# Mutating a helical minibinder against a Pedobacter cupin protein

The target is a cupin domain-containing protein from Pedobacter, possibly a single domain of it. Its site combines strands with neighbouring loops, which a 68-residue minibinder meets mainly through its first and third helices.

Target sequence: MTKQIKQNCGIHFKLTILTSLLLISINSIAQDKIIRKELLTADIGSRVIKKVDVKEIKFRPGQQTGLHRHPCPVISYIVSGAVLFQVEGDTLKTLKAGDVAFEPADKRIIRFDNASKTKPLVFIPYYLINNEKVLIEMLPLKPKE

Starting binder: GEEEEAERILRLIFQLPFYMLEADLNEEQKRRGLAVMRRLKAMRRKGGSAEEAERILHRFYREVRREQ

Predicted complex (target, then binder):
């Protein structure tokens, strides 16, 4: 009775230590496999956001949007292909799969164009909406008189 | 030249599907948008003016905006 109790206690202690070492190893492996990449931090001000609309949009090769603006902030993740992207006041950028574009509310969007004449562009816009129903205004290339 | 005008009209034709996704159009406005697209395609085939094509397109944009 007493000898058997001591053996069982020693076995339980060794099993607990082995289990704990295994759990520590699993956690270390999981931390090594988690990779965080910062894509965007965007200042949208003190806006009221009541809903988020999410679309997947495919542009044909050579597709362009024209000069426009949005009444709400728009955040777009690039799924595949590449986009020529420029907000007024910023430099022109080429964004590719894995990148994020930010279009501030009411800023003129100079370019949001498929960068390729041979391959499609696929992206996912997230519209951060208060009460807006119409999400775009097209602007003429020349100033009005 | 004529090739540059046709390319400019093609770029205007491409704007319409993007606009129509975001503009919250009713069925009648959608029909008008498609008719504008067909008209721009015909102008491109016939060597029409990109400036005229742009005026037609932006007239449609203004009409829709006034109706909303």
């Amino acid at each position: 009775m007493t000898k058997q109790i001591k053996q069982n206690c020693g076995i339980h202690f060794k099993l607990t230590i082995l289990t704990s070492l295994l759990l520590i190893s699993i956690n270390s492996i999981a931390q090594d496999k988690i990779i965080r990449k910062e894509l965007l931090t965007a200042d949208i001000g003190s806006r009221v956001i009541k809903k988020v609309d999410v679309k997947e949009i495919k542009f044909r090769p050579g597709q362009q949007t024209g000069l426009h603006r949005h009444p709400c902030p728009v955040i777009s993740y690039i799924v595949s292909g590449a986009v020529l992207f420029q907000v007024e006041g910023d430099t022109l950028k080429t964004l590719k799969a894995g990148d994020v574009a930010f279009e501030p509310a009411d800023k003129r969007i100079i370019r949001f164009d498929n960068a390729s004449k041979t391959k499609p562009l696929v992206f996912i816009p997230y519209y951060l909406i208060n009460n807006e129903k119409v999400l775009i205004e097209m602007l003429p290339l020349k100033p009005k008189e | 030249g004529e090739e540059e005008e046709a390319e400019r009209i093609l770029r205007l034709i491409f704007q319409l599907p993007f606009y129509m996704l975001e503009a919250d159009l009713n069925e009648e406005q959608k029909r008008r948008g498609l008719a504008v697209m067909r008209r721009l395609k015909a102008m491109r085939r016939k060597g029409g003016s990109a400036e005229e094509a742009e005026r037609i397109l932006h007239r449609f944009y203004r009409e829709v905006r006034r109706e909303q």

All structures and binding effects described here are computed, and none has been measured. Each trial mutates the best design so far and is compared with it.

## 1. Position 14

The mutation is F to S at position 14, in helix 1, where the ring rests on target G62 and Q63. It is predicted to improve binding and is kept. Serine still touches Q63 and hydrogen-bonds to the target's Q64 backbone, suggesting that this loop suits a small polar partner.

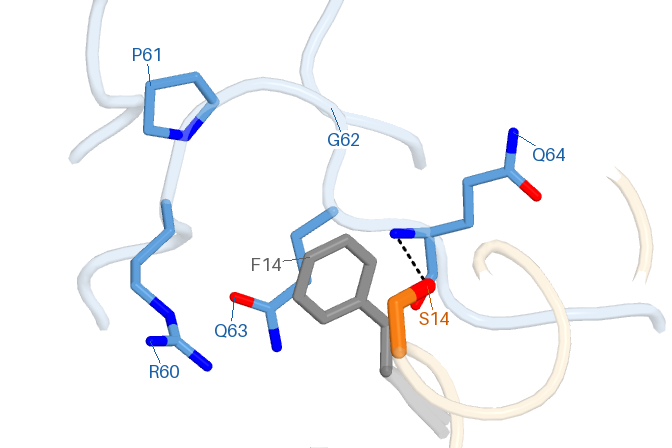
F to S at position 14 near target G62, Q63 and Q64, with the old side chain gray, the new one orange and target residues blue. Each close-up shows one of several predicted models, with close polar atoms joined by dashes; only those that persist from model to model count as bonds in the text.

## 2. Position 61

Y to F at position 61 removes the hydroxyl from a helix 3 ring lying against target M138. Predicted binding is weaker, so tyrosine stays. Phenylalanine still meets M138, leaving no clear local explanation, although binder E22 and D24 lose contacts with target K133 to L135.

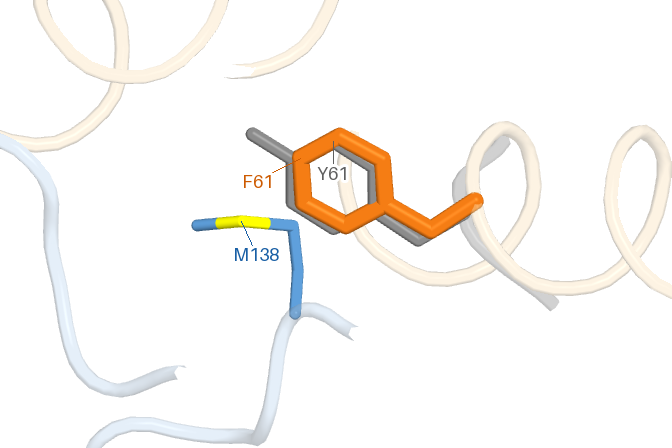
Y to F at position 61 beside target M138.

## 3. Position 19

Y to Q at position 19 replaces a helix 1 ring that covers target I136 and M138. This is expected to hurt greatly and is dropped. No reliable binding arrangement emerges, perhaps because these hydrophobic residues need a broad aromatic partner.

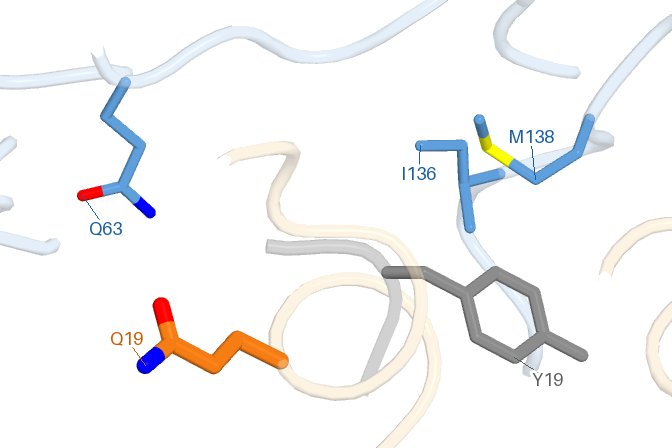
Y to Q at position 19, overlaid on the earlier pose, with target I136 and M138.

## 4. Position 58

H to F at position 58 alters a helix 3 residue touching target L139 and P140. The variant is predicted to bind more tightly and becomes the best design so far. Phenylalanine holds both contacts and adds target M138, probably matching this nonpolar stretch better than histidine.

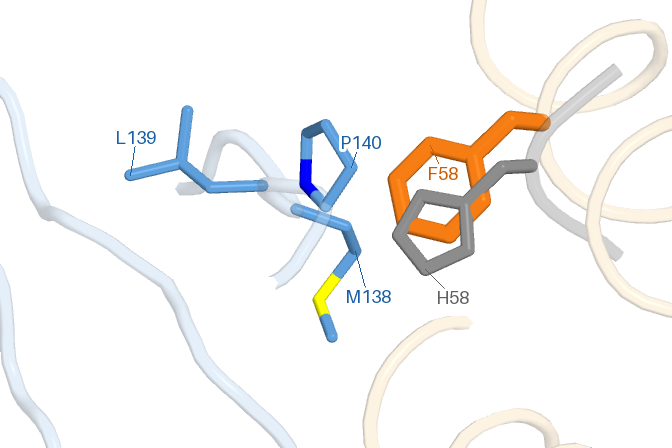
H to F at position 58 against target M138, L139 and P140.

## 5. Positions 21 and 58

L to Q at position 21 accompanies F to S at position 58. The leucine sits on target I57, and the phenylalanine on M138 to P140. Predicted binding is much weaker, and both are discarded. Neither polar replacement maintains contact, so lost hydrophobic packing is the likely cause, with each mutation's share unknown.

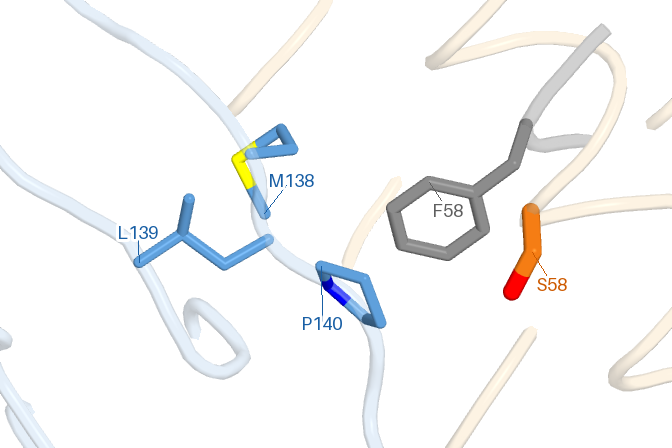
F to S at position 58 near target M138, L139 and P140.

## 6. Positions 18, 22 and 51

The mutations are F to Y at position 18, E to A at position 22 and E to Y at position 51. Binder F18 nestles among target F59, T65, H68 and I136. Binder E22 touches I136 and hydrogen-bonds to Y127, while E51 lies near the target's like-charged E145.

The set is predicted to impair binding severely and is rejected. Y18 keeps the same partners, A22 retains only I136, and Y51 makes no lasting contact. Losing the Y127 bond or burying a hydroxyl could be responsible.

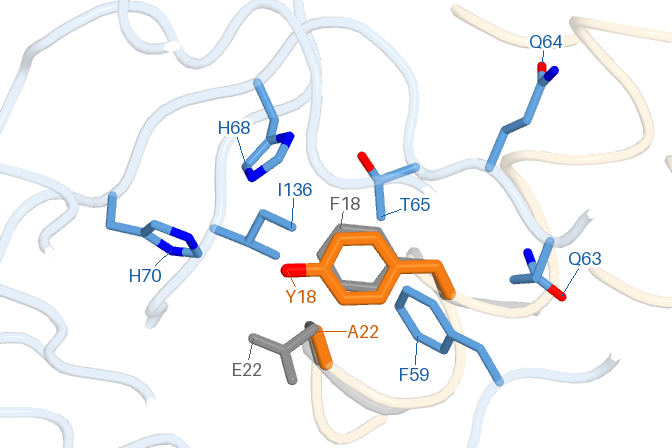
F to Y at position 18 and E to A at position 22, with target F59, T65, H68 and I136.

## 7. Positions 61 and 65

Helix 3 receives Y to L at position 61 and R to H at position 65. The tyrosine contacts target M138, and the arginine forms a salt bridge with target E137. The pair is expected to hurt substantially and is not kept. The complex cannot be modelled confidently, but shorter, mostly uncharged histidine would be a poor salt-bridge partner, and leucine may cover M138 less well.

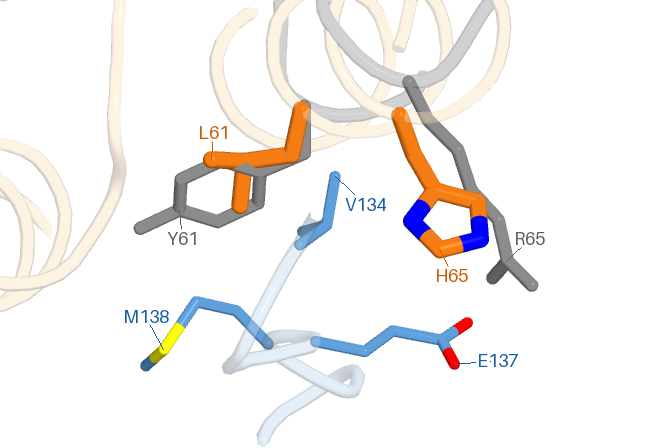
Y to L at position 61 and R to H at position 65, near target E137 and M138.

## 8. Position 54

E to H at position 54 changes a helix 3 residue that only grazes target P140 and L141. Predicted binding is essentially unchanged, and glutamate stays. Histidine leans on P140, but this peripheral contact apparently adds little.

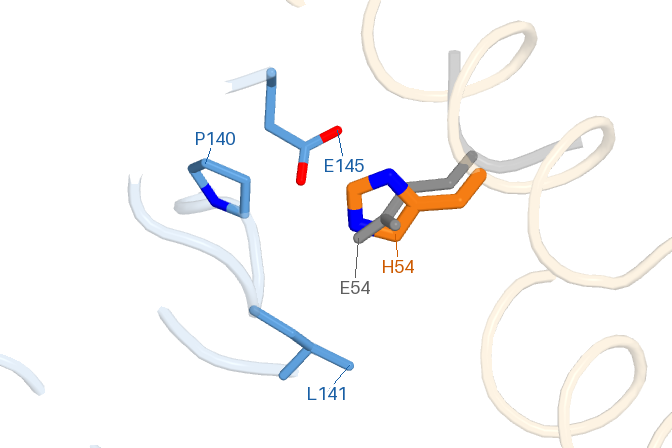
E to H at position 54 beside target P140 and L141.

## 9. Positions 15 and 18

Q to Y at position 15 comes with F to Q at position 18. The glutamine touches target G66 and M138, and the phenylalanine contacts F59, T65, H68 and I136. The variant is predicted to bind far more weakly and is dropped. Its placement is uncertain; losing the central ring or crowding G66 might each explain the result.

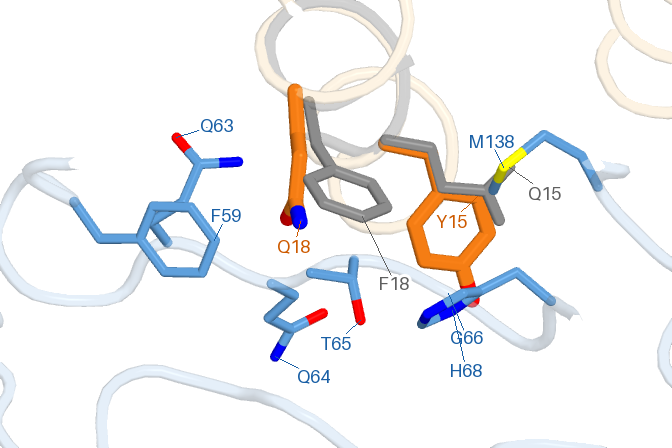
Q to Y at position 15 and F to Q at position 18, overlaid on the earlier pose, with target F59, T65, G66 and H68.

## 10. Positions 19, 54 and 68

This trial combines Y to M at position 19, E to K at position 54 and Q to M at position 68. The original residues respectively cover target I136 and M138, brush P140 and L141, and touch V134. Predicted binding is far weaker, so none is retained. No dependable pose is found. Removing the binder's Y19 ring is a plausible cause given trial 3, though it is not isolated here.

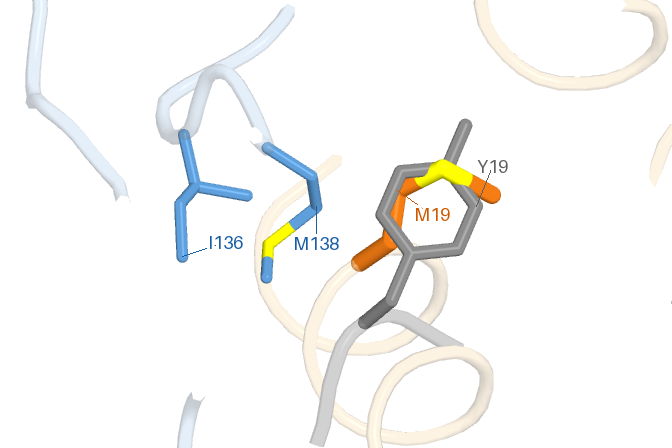
Y to M at position 19 near target I136 and M138.

## 11. Positions 24 and 33

D to N at position 24, in a loop, is paired with G to A at position 33, in helix 2. Neither original residue consistently touches the target. The pair is expected to help and is carried forward. N24 meets target K133 and hydrogen-bonds to its backbone, while A33 stays off the interface. The new bond, a steadier helix or both may account for the gain.

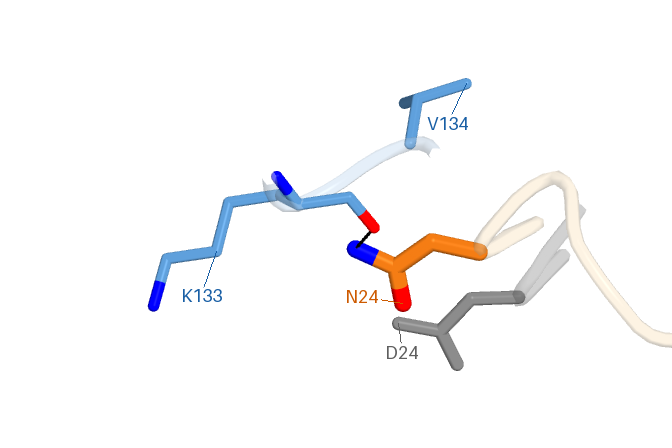
D to N at position 24 beside target K133 and V134.

## 12. Positions 11, 17 and 61

The mutations are R to F at position 11, P to E at position 17 and Y to F at position 61. The arginine touches target Q64, the proline has no regular partner, and the tyrosine rests on target M138.

Predicted binding is stronger, and all three are kept. F11 spans target Q64, G66 and L141, E17 forms a salt bridge with target R60, and F61 remains on M138. Binder E22 shifts from target H70 and L135 toward I57. The helix 1 mutations probably supply the gain, since F61 alone was unfavorable in trial 2.

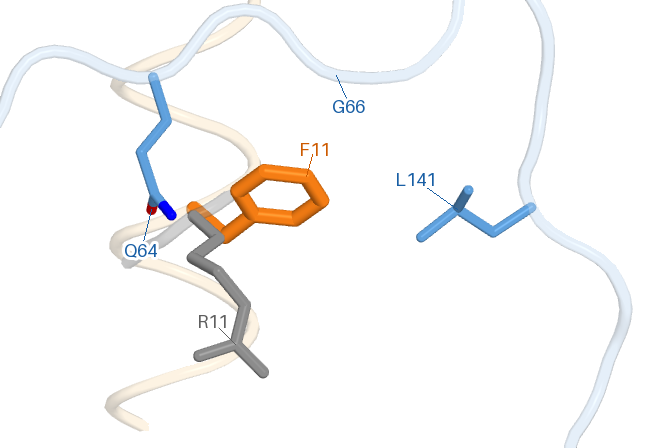
R to F at position 11 with target Q64, G66 and L141.

## 13. Position 21

L to E at position 21 replaces a side chain now lying on target I57 and F59. It is predicted to impair binding sharply, and leucine stays. Only a backbone hydrogen bond with target K55 is seen, suggesting that a carboxylate cannot substitute for packing on this hydrophobic strand.

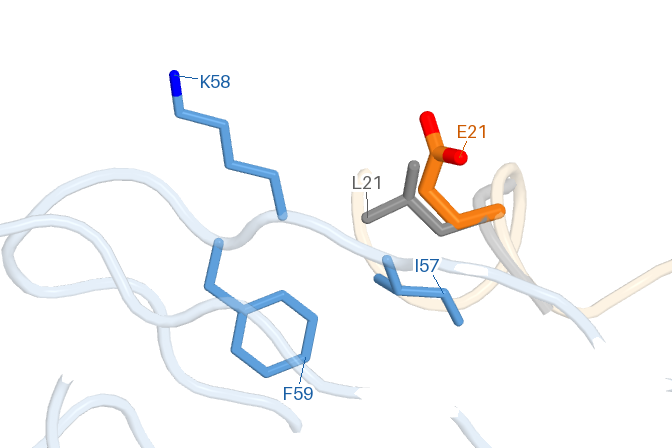
L to E at position 21 near target I57 and F59.

## 14. Position 22

E to Y at position 22 exchanges a residue that touches target I57 and I136 and hydrogen-bonds to Y127. The variant is predicted to bind much more weakly and is discarded. Tyrosine also reaches target H70 and F123 but loses the hydrogen bond. As with alanine in trial 6, the missing polar interaction may matter, and extra bulk does not compensate.

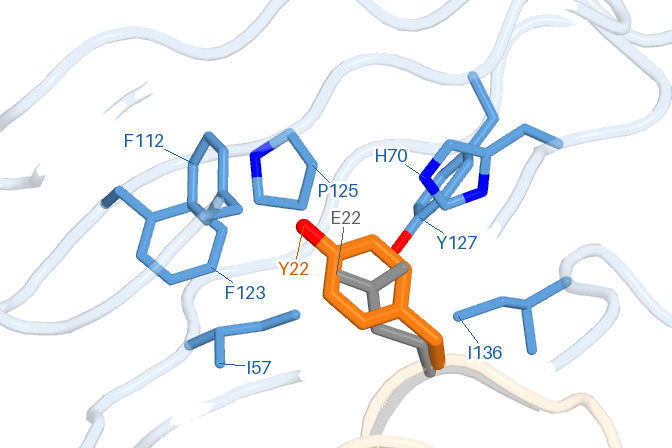
E to Y at position 22 among target I57, H70, F123, Y127 and I136.

## 15. Position 17

E to P at position 17 returns proline in place of the glutamate paired with target R60. This is expected to hurt, so glutamate stays. Proline finds no stable partner, and binder L21 loses target F59. The result supports a contribution from E17 in trial 12, through its charge or a more regular helix.

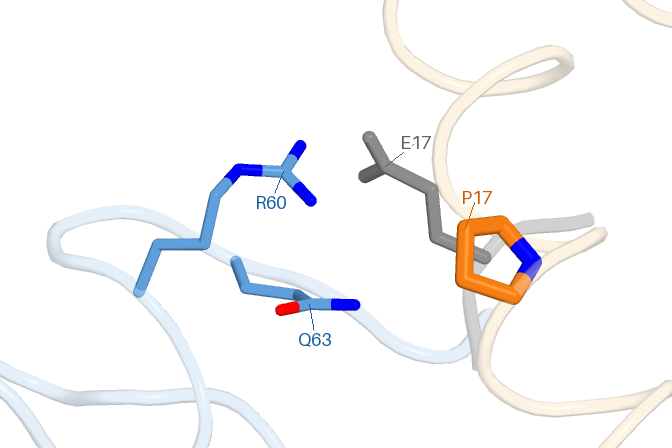
E to P at position 17 near target R60 and Q63.

## 16. Position 17

E to L at position 17 replaces the same partner of target R60. Predicted binding is weaker, and the mutation is dropped. Leucine merely skims target Q63, and binder S14 loses a hydrogen bond there. Because leucine suits helices well, the salt bridge itself probably matters.

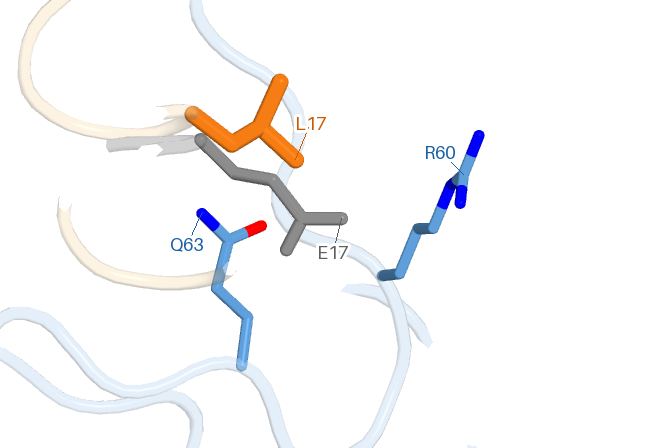
E to L at position 17 near target R60 and Q63.

## 17. Positions 18, 23 and 54

F to Y at position 18 joins A to Y at position 23 and E to R at position 54. The phenylalanine contacts target F59, T65, H68, I136 and M138. The alanine lightly touches V134 and I136, and the glutamate P140 and L141.

The combination is expected to hurt considerably and is rejected. Y18 adds a hydrogen bond to target H68, Y23 settles on V134 and I136, and R54 hardly reaches P140. These contacts do not explain the loss, although Y18 also featured in trial 6.

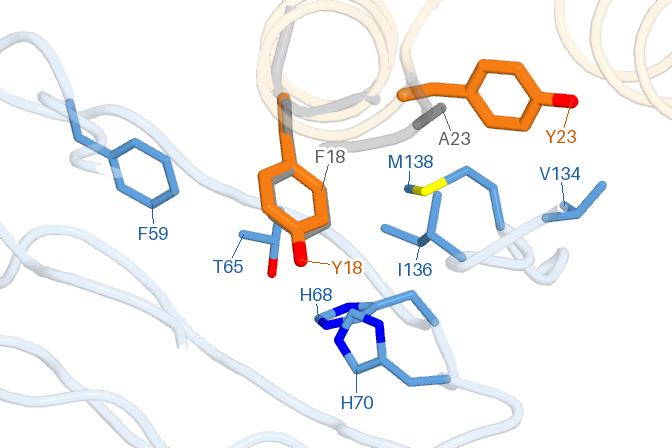
F to Y at position 18 and A to Y at position 23, with target F59, H68, V134 and I136.

## 18. Positions 17, 58 and 61

The mutations are E to L at position 17, F to I at position 58 and F to W at position 61. The glutamate pairs with target R60, F58 covers target M138 to P140, and F61 touches M138. Predicted binding is much weaker, and none is kept. L17 forfeits the salt bridge, I58 only grazes P140, and W61 stays on M138. Reduced packing at position 58 probably compounds the loss seen with L17 alone.

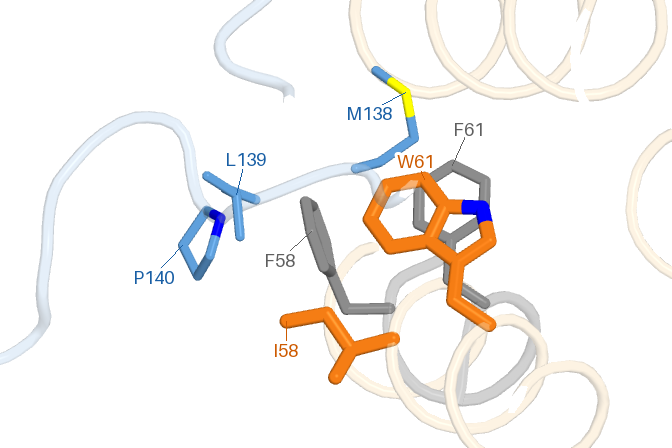
F to I at position 58 and F to W at position 61, against target M138, L139 and P140.

## The resulting design

The best design overall comes from trial 12 and carries F11, S14, E17, N24, A33, F58 and F61. It is predicted to bind far more tightly than the start, with a confidently modelled interface in which binder N24 hydrogen-bonds to target K55.

Final binder: GEEEEAERILFLISQLEFYMLEANLNEEQKRRALAVMRRLKAMRRKGGSAEEAERILFRFFREVRREQ

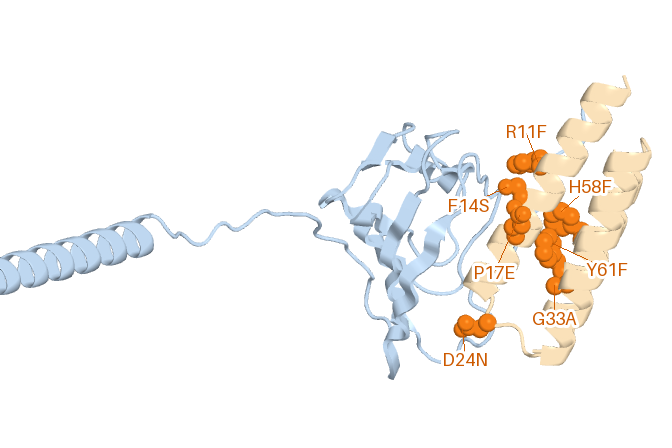
The final complex, with the target pale blue, the binder pale orange and side chains that differ from the start as orange spheres.

## What the target wants

The predictions favor a hydrophobic core: binder Y19 on target I136 and M138, L21 on I57 and F59, and F58 on M138 to P140. Binder F18 sits centrally and position 61 keeps a ring on M138, although F18 was only mutated alongside other residues.

Around this core, they favor a small polar S14 at the target's Q63–Q64 loop, E17 opposite target R60, and E22 bonded to target Y127. Binder F11, N24 and the R65 salt bridge to target E137 also appear useful, but none was tested alone.

The predictions argue against polar replacements in the core, losing the acid at position 17, and tyrosine at position 22 or, less certainly, 18. Added contacts do not reliably strengthen predicted binding unless the side chain's chemistry suits its partners.